# Nanobody variants against a dihydrodipicolinate synthase family protein from Chloroflexota

Target sequence: MVIQDVEFAQVPPAMVAELASECAEIVACKMETPPTAPRIAATFDAVQGNIEVLGGGGATFLMEELGRGSTGTMPFSSTPVEFAQVFKLYRSGETDAAVEHFNERIAPLCHLVSQSPAIAVEFHKQILVKRDLIASSSVRQPAAQIDSHTQRDIDKLLERVIV

Starting nanobody, numbered sequentially along the chain: QVQLQESGGGLVQAGGSLRLSCKASGIIFRLVVMTWYRQAPGKERELVALIYNERNKATVDSVKGRFTISRDNVQNTVYLEMNNLKPEDTAVYYCNAENYYRGLEYWGQGTQVTVSS

This is the structural model for those sequences.
């Protein structure tokens, strides 16, 4: 079970610590109330290693959050490889390489998907098709319309970063 | 069944070169992250290099400029080109494959690299 802290339904660090001490099924929390880096730091101090503290915000601030005790984020289901490589580098002490890898491979994804949930869903579906994880017929009709300019941006990012 | 088989280890003098290979079978090779680890006697296993594809790969700082990781998806093989070898590179080198979409991980048996001074 994971506690989720969001701006519209906040779970303060002290409350996270209390819930985690009272419920053994709680193994992690995801701290998404901005600014997330100081919220993660406060939660990391409050839980005293009892549960894992994860970042959020679509991974945009992952590297800042890792520096404050976050053990990771819940990555996009389409790009676990990219996140795993950043985490492996970071945990091995290769912090500069982890930051470079994040900026090259993950940050452009965060920028594209931040535009709307519809763009995020469509982009992630197209990654899964490109990696032969789902059939192209399952993404033939996107849930929302995306224009030709957005589709070209998706295509460029797929070619440059993902493929 | 999944198998990872390392080869190319051996004894080499300092300054020498070796090329390690790890051939994979029984997996969808293009979907796995291939990783080289090493373990020296009395030390913990440590990361050396990892690759998903040529645009998504890295080596650790201690071997940067001397080691190069690459992969051949036709031959289902990952390589570690090791140049300017030093005695501190002496270790058992392990090949690792992870499919993060399926949560599956596989290890090779390891190959010994020994660098004499």
């Amino acid at each position: 079970m994971v506690i989720q802290d969001v701006e519209f339904a906040q779970v303060p660090p002290a409350m996270v610590a209390e819930l985690a001490s009272e419920c053994a099924e709680i193994v992690a929390c995801k701290m998404e109330t901005p600014p997330t880096a100081p919220r993660i730091a406060a939660t990391f101090d409050a839980v005293q290693g009892n549960i894992e503290v994860l970042g959020g915000g679509g991974a945009t601030f992952l590297m800042e959050e890792l520096g404050r005790g976050s053990t990771g984020t819940m990555p996009f289901s389409s790009t676990p490889v990219e996140f795993a490589q950043v985490f492996k580098l970071y945990r091995s002490g290769e912090t500069d390489a982890a930051v470079e890898h994040f900026n090259e491979r993950i940050a452009p994804l965060c920028h594209l998907v931040s535009q709307s949930p519809a763009i995020a869903v469509e982009f992630h579906k197209q990654i899964l098709v490109k990696r032969d994880l789902i059939a192209s017929s399952s993404v033939r009709q996107p849930a929302a319309q995306i224009d030709s300019h957005t589709q070209r941006d998706i295509d460029k990012l797929l070619e440059r970063v993902i493929v | 069944q999944v198998q990872l088989q390392e080869s190319g280890g051996g004894l080499v003098q300092a300054g020498g070169s070796l090329r390690l290979s790890c051939k994979a079978s029984g997996i969808i090779f293009r979907l796995v992250v291939m990783t080289w680890y090493r373990q020296a006697p009395g030390k913990e296993r440590e990361l050396v290099a990892l690759i998903y594809n040529e645009r998504n790969k890295a080596t650790v700082d201690s071997v940067k400029g001397r080691f190069t990781i690459s992969r051949d998806n036709v031959q289902n093989t990952v390589y570690l080109e090791m140049n300017n070898l030093k005695p501190e590179d002496t270790a058992v080198y392990y090949c690792n494959a992870e499919n993060y979409y399926r949560g599956l991980e596989y290890w090779g048996q390891g190959t010994q690299v020994t660098v004499s001074s």

All structures and binding effects described here are computed rather than measured, and may be mistaken.

## 1. Positions 55 and 56

Mutating arginine 55 to glutamine and asparagine 56 to glycine likely leaves complex formation unaffected. In CDR2, Gln55 still lies against target Arg160 but loses the hydrogen bond to its backbone. Gly56 gives up side-chain bonds to target Gln85 and His101. Both positions keep their main-chain bonds, which may explain the tolerance. The starting nanobody remains the working design.

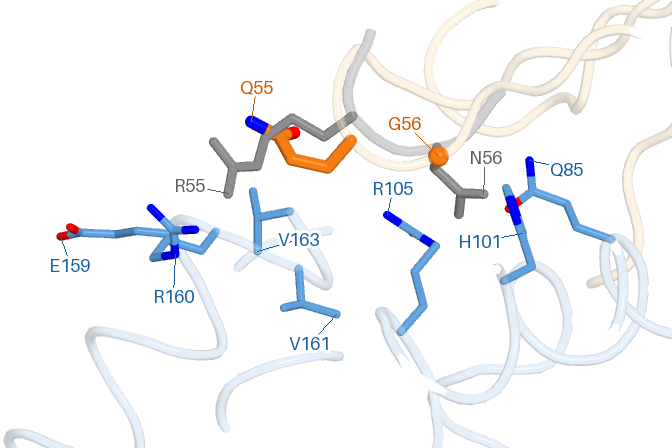
Arginine 55 to glutamine and asparagine 56 to glycine near target Gln85, His101, Arg105 and Arg160, with old side chains gray, new ones orange and target residues blue. Here and below, any dashes link polar atoms that lie close in one sampled model; the text counts only contacts that most of the models share.

## 2. Positions 52 and 100

Consider tyrosine 52 to phenylalanine with tyrosine 100 to phenylalanine, which is predicted to leave binding alone. Removing the hydroxyls costs hydrogen bonds to target Arg131 and Lys88, respectively. Phe52 still rests on target Val81 and Arg131, and Phe100 on Pro80 and Ala84, suggesting that packing matters more here than the hydroxyls. Neither mutation is kept.

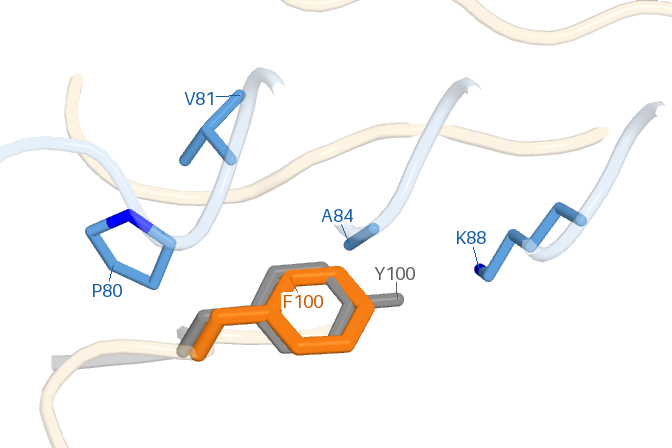
Tyrosine 100 to phenylalanine beside target Pro80, Val81, Ala84 and Lys88.

## 3. Position 96

With the working design as the baseline, asparagine 96 to arginine lowers predicted affinity. This CDR3 asparagine only grazes target Lys88, and the variant has no reliable modelled pose. A long, positive side chain may crowd or repel the lysine. Asn96 stays.

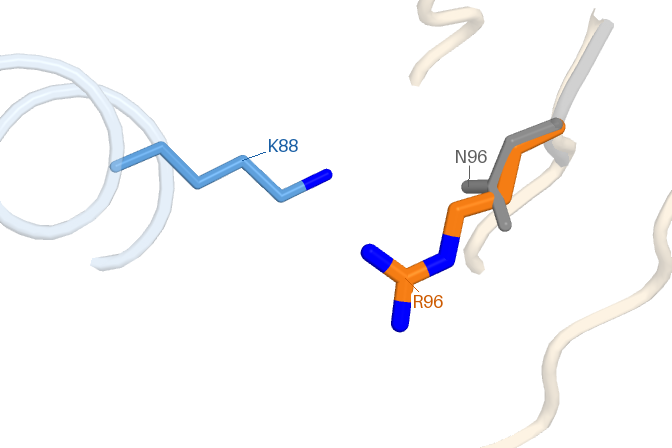
Asparagine 96 to arginine near target Lys88, overlaid on the earlier design's pose.

## 4. Positions 31 and 100

Think of leucine 31 to asparagine with tyrosine 100 to proline as a predicted upgrade to binding. In CDR1, Leu31 only brushes target Arg131 and Leu133, and Asn31 makes no stable contact. Pro100 loses the hydrogen bond to target Lys88 but still covers Pro80, Val81 and Ala84. Proline may stiffen CDR3 against this nonpolar patch, although neither mutation is tested alone. This variant becomes the working design.

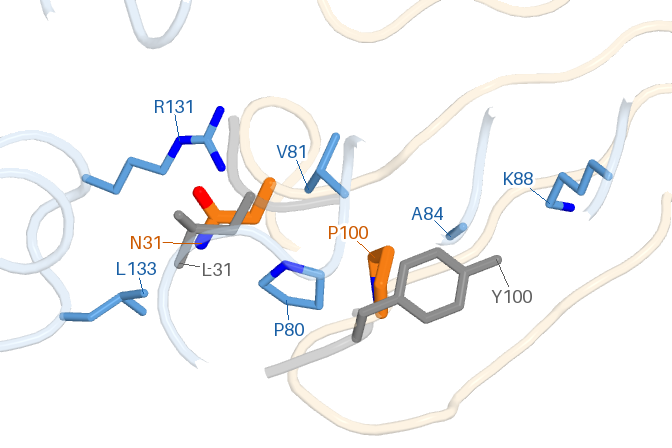
Tyrosine 100 to proline and leucine 31 to asparagine with target Pro80, Val81, Ala84, Lys88, Arg131 and Leu133.

## 5. Positions 52 and 56

The variant carrying tyrosine 52 to aspartate and asparagine 56 to lysine is expected to associate less readily than the working design. Its pose is uncertain. Aspartate removes the ring covering target Val81 and Arg131, while lysine replaces an amide bonded to target Glu82, Gln85 and His101 with a positive charge near Arg105. Either could be responsible, and both are dropped.

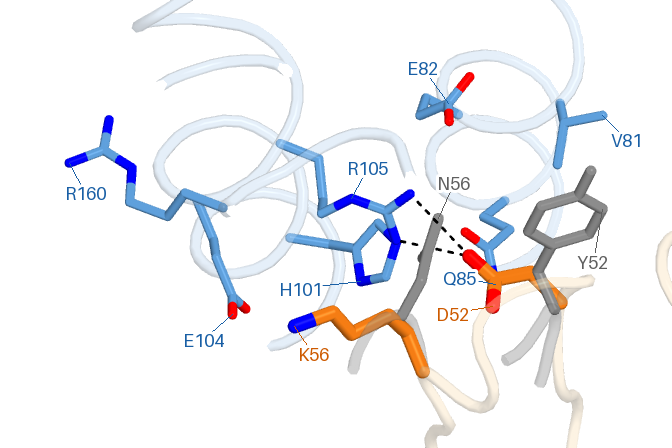
Asparagine 56 to lysine and tyrosine 52 to aspartate near target Val81, Glu82, Gln85, His101 and Arg105.

## 6. Positions 52 and 57

Mutating tyrosine 52 to lysine and lysine 57 to arginine likely disfavors complex formation strongly. No dependable pose emerges. Lys57 scarcely reaches target His101, so trading the ring at 52 for a positive charge near target Arg131 is the more plausible, though unproven, cause. The working design stands.

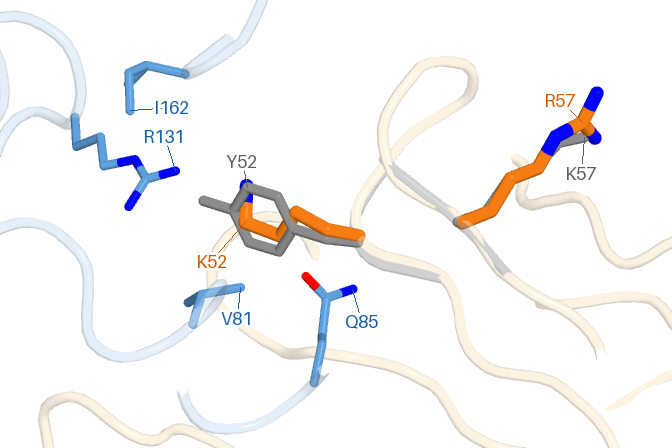
Tyrosine 52 to lysine and lysine 57 to arginine with target Val81, Gln85, Arg131 and Ile162.

## 7. Position 32

Consider valine 32 to isoleucine, which is predicted to improve binding. Neither side chain steadily contacts the target, so the effect is probably indirect. Neighboring Asn31 gains a hydrogen bond to the backbone of target Arg131, and Arg30 settles against target Asp132, suggesting that the larger residue adjusts CDR1. Ile32 is carried forward.

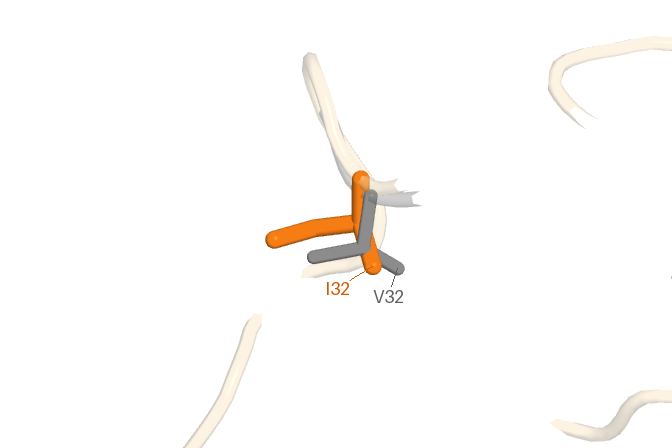
Valine 32 to isoleucine, with no target residue close enough to be drawn.

## 8. Positions 50 and 100

Relative to the working design, leucine 50 to glycine with proline 100 to asparagine sharply lowers predicted affinity. The variant cannot be placed with confidence. Glycine removes the side chain lying across target Gln85, Lys88 and Leu89, and asparagine brings a polar amide to the patch around target Pro80. Both plausibly weaken hydrophobic packing, and neither is retained.

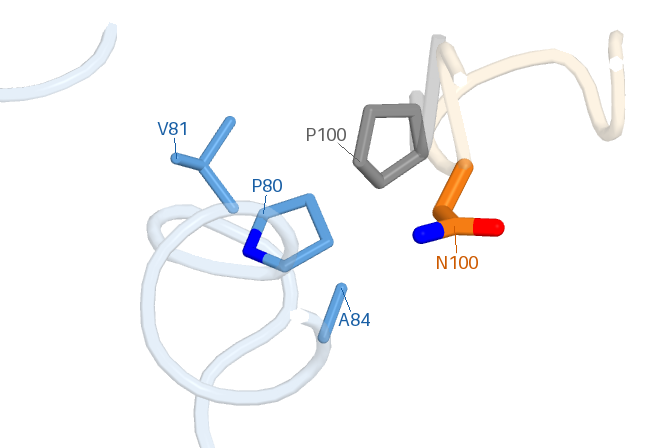
Proline 100 to asparagine near target Pro80, Val81 and Ala84, overlaid on the earlier design's pose.

## 9. Positions 33 and 98

Think of valine 33 to leucine with glutamate 98 to aspartate as an expected upgrade to binding. Whereas Val33 meets target Val81 and Gln85, the longer Leu33 reaches Ala84, Gln85 and Lys88. Asp98 preserves the salt bridge to target Lys88 and also packs against it, and binder Glu105 gains a bridge to the same lysine. The benefit may come from enclosing that residue more closely. Both mutations join the working design.

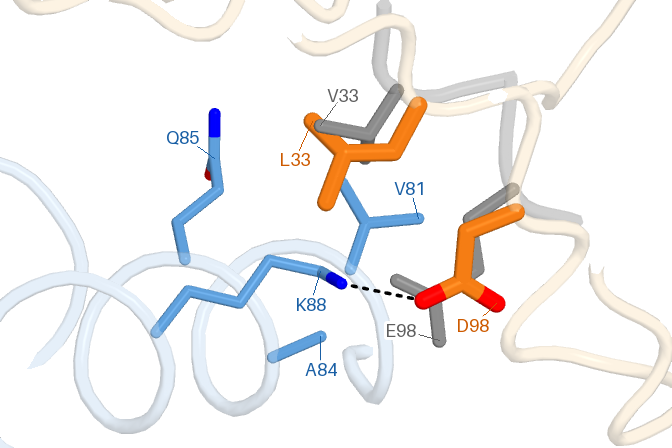
Valine 33 to leucine and glutamate 98 to aspartate beside target Val81, Ala84, Gln85 and Lys88.

## 10. Positions 52 and 100

The variant with tyrosine 52 to glutamate and proline 100 to leucine is predicted to associate less readily than the working design. Glu52 forms salt bridges with target Arg105 and Arg131, but sits near the like-charged Glu82, and binder Asn56 loses bonds to target Gln85 and His101. Leu100 covers the same residues as proline, without its rigidity. The new bridges apparently fail to offset these changes, and the pair is discarded.

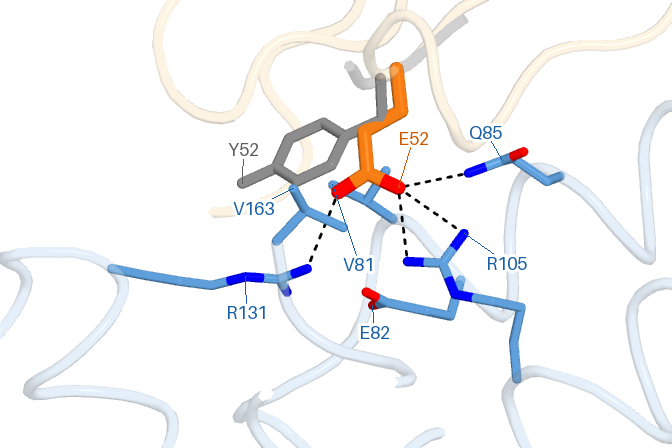
Tyrosine 52 to glutamate among target Val81, Glu82, Gln85, Arg105 and Arg131.

## 11. Position 101

Mutating tyrosine 101 to isoleucine likely disfavors complex formation. This CDR3 tyrosine rests on target Ser78, Pro80, Val81 and Leu133, and hydrogen-bonds to Arg131 and the Ser78 backbone. Isoleucine keeps only the packing against Pro80 and Leu133, so hydrophobicity alone seems insufficient. Tyr101 stays.

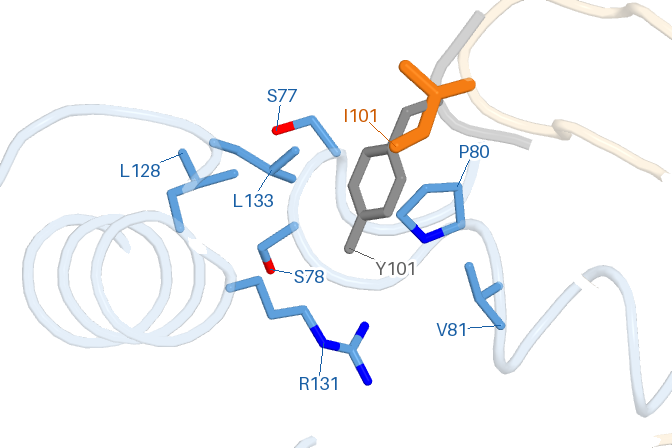
Tyrosine 101 to isoleucine near target Ser78, Pro80, Val81, Arg131 and Leu133.

## 12. Positions 53 and 58

Consider asparagine 53 to threonine with alanine 58 to valine, which is expected to improve binding. Thr53 exchanges a hydrogen bond to the backbone of target Val163 for packing against it, while binder Asn56 picks up a bond to that backbone. Ala58 hardly reaches target Leu89, whereas Val58 meets both Leu89 and His101. Fuller nonpolar contact may explain the gain, and both mutations are adopted.

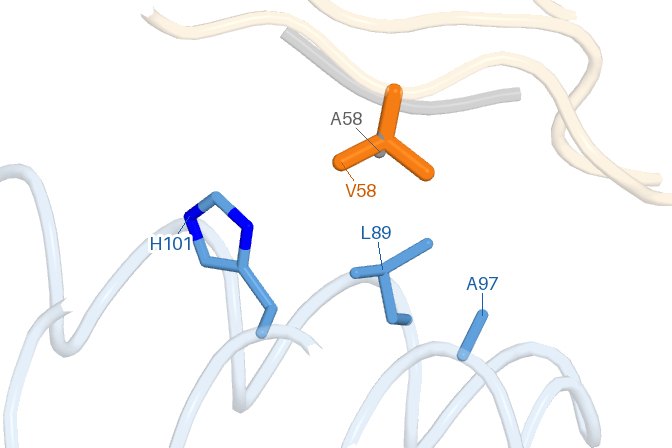
Alanine 58 to valine beside target Leu89, Ala97 and His101.

## 13. Positions 33 and 56

With the working design as the baseline, leucine 33 to asparagine with asparagine 56 to leucine greatly lowers predicted affinity. Asn33 bonds to target Gln85 but abandons the packing along Ala84, Gln85 and Lys88, and binder Glu105 loses its bridge to Lys88. Leu56 lies against target Glu82, Gln85 and Arg105, without asparagine's bonds to Gln85 and Val163. The exchange seems to mismatch polarity at both sites and is not kept.

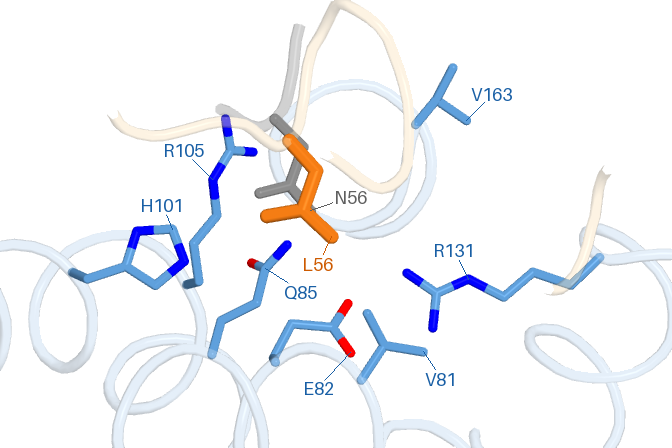
Asparagine 56 to leucine near target Glu82, Gln85, Arg105 and Val163.

## 14. Positions 30 and 53

Think of arginine 30 to histidine with threonine 53 to serine as neutral for predicted binding. His30 loses the salt bridge to target Asp132, and Ser53 only skims target Val163, which binder Tyr52 now contacts. The original contacts appear dispensable or compensated. The working design is unchanged.

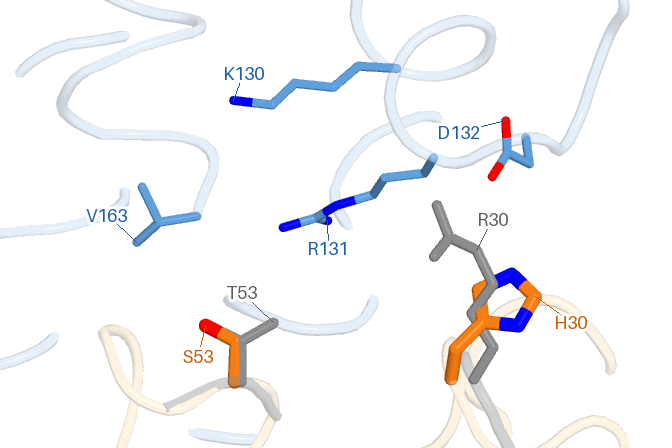
Arginine 30 to histidine and threonine 53 to serine near target Lys130, Arg131, Asp132 and Val163.

## 15. Positions 33 and 58

The variant combining leucine 33 to glycine and valine 58 to leucine is expected to associate less readily than the working design. Gly33 forfeits the packing on target Ala84, Gln85 and Lys88. Leu58 keeps target Leu89 and His101 and adds Ala97, though binder Asn56 loses hold of target Val163. The gap at 33 is a plausible cause, but is not isolated. Neither mutation is retained.

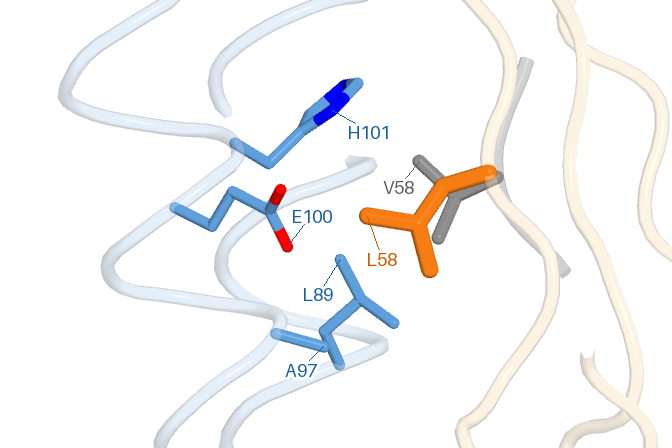
Valine 58 to leucine beside target Leu89, Ala97, Glu100 and His101.

## 16. Positions 56 and 101

Mutating asparagine 56 to serine and tyrosine 101 to asparagine likely disfavors complex formation by a wide margin. Ser56 still bonds to target Gln85 but no longer reaches Arg105 or Val163. Asn101 merely grazes target Pro80, losing the tyrosine's packing and hydrogen bonds. Since glycine at 56 is tolerated in variant 1, the missing ring is the likelier cause. Both mutations are dropped.

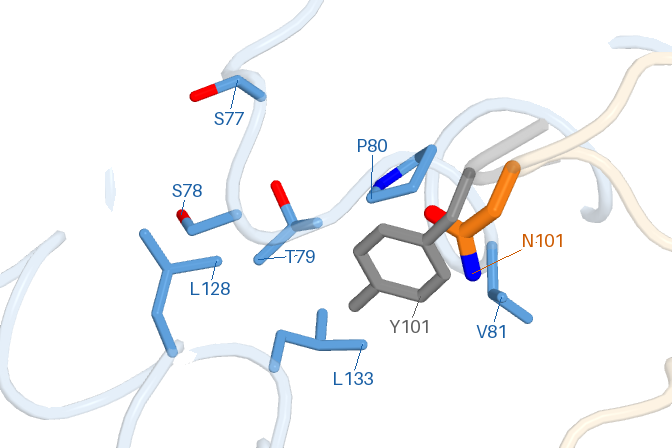
Tyrosine 101 to asparagine near target Ser78, Pro80, Val81 and Leu133.

## 17. What the predictions favor

Variant 12 is the best design overall, with a confidently modelled interface and far better predicted binding than the start. It carries Asn31, Ile32, Leu33, Thr53, Val58, Asp98 and Pro100.

Final sequence: QVQLQESGGGLVQAGGSLRLSCKASGIIFRNILMTWYRQAPGKERELVALIYTERNKVTVDSVKGRFTISRDNVQNTVYLEMNNLKPEDTAVYYCNADNPYRGLEYWGQGTQVTVSS

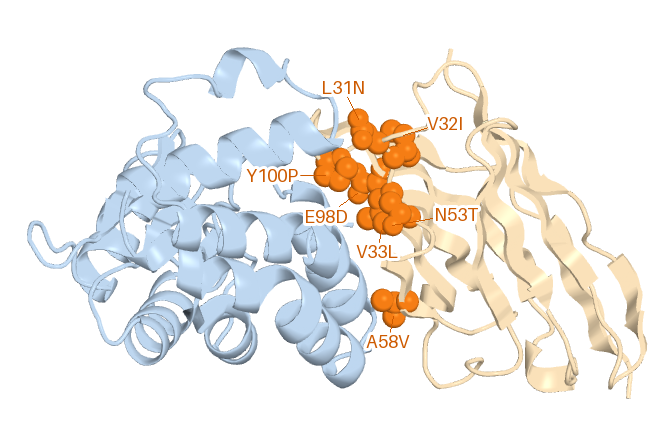
The final complex, with the target pale blue, the binder pale orange and side chains that differ from the start shown as orange spheres.

The predictions favor nonpolar cover along the target helix from Pro80 to Leu89, supplied by binder Pro100, Leu33, Leu50 and Val58. They favor aromatic residues toward target Val81 and Arg131: tyrosine at binder position 101, and tyrosine or phenylalanine at 52. Target Lys88 suits acidic partners such as binder Asp98 and Glu105, while the polar site around target Gln85 suits asparagine at 56. Isoleucine at 32 appears to help indirectly, and positions 30, 53 and 55 tolerate some change.

The models argue against arginine at binder position 96 and against losing the ring at 101. With less certainty, because these mutations come in pairs, they also disfavor a charge at 52, glycine at 33 or 50, asparagine at 33 or 100, and leucine or lysine at 56.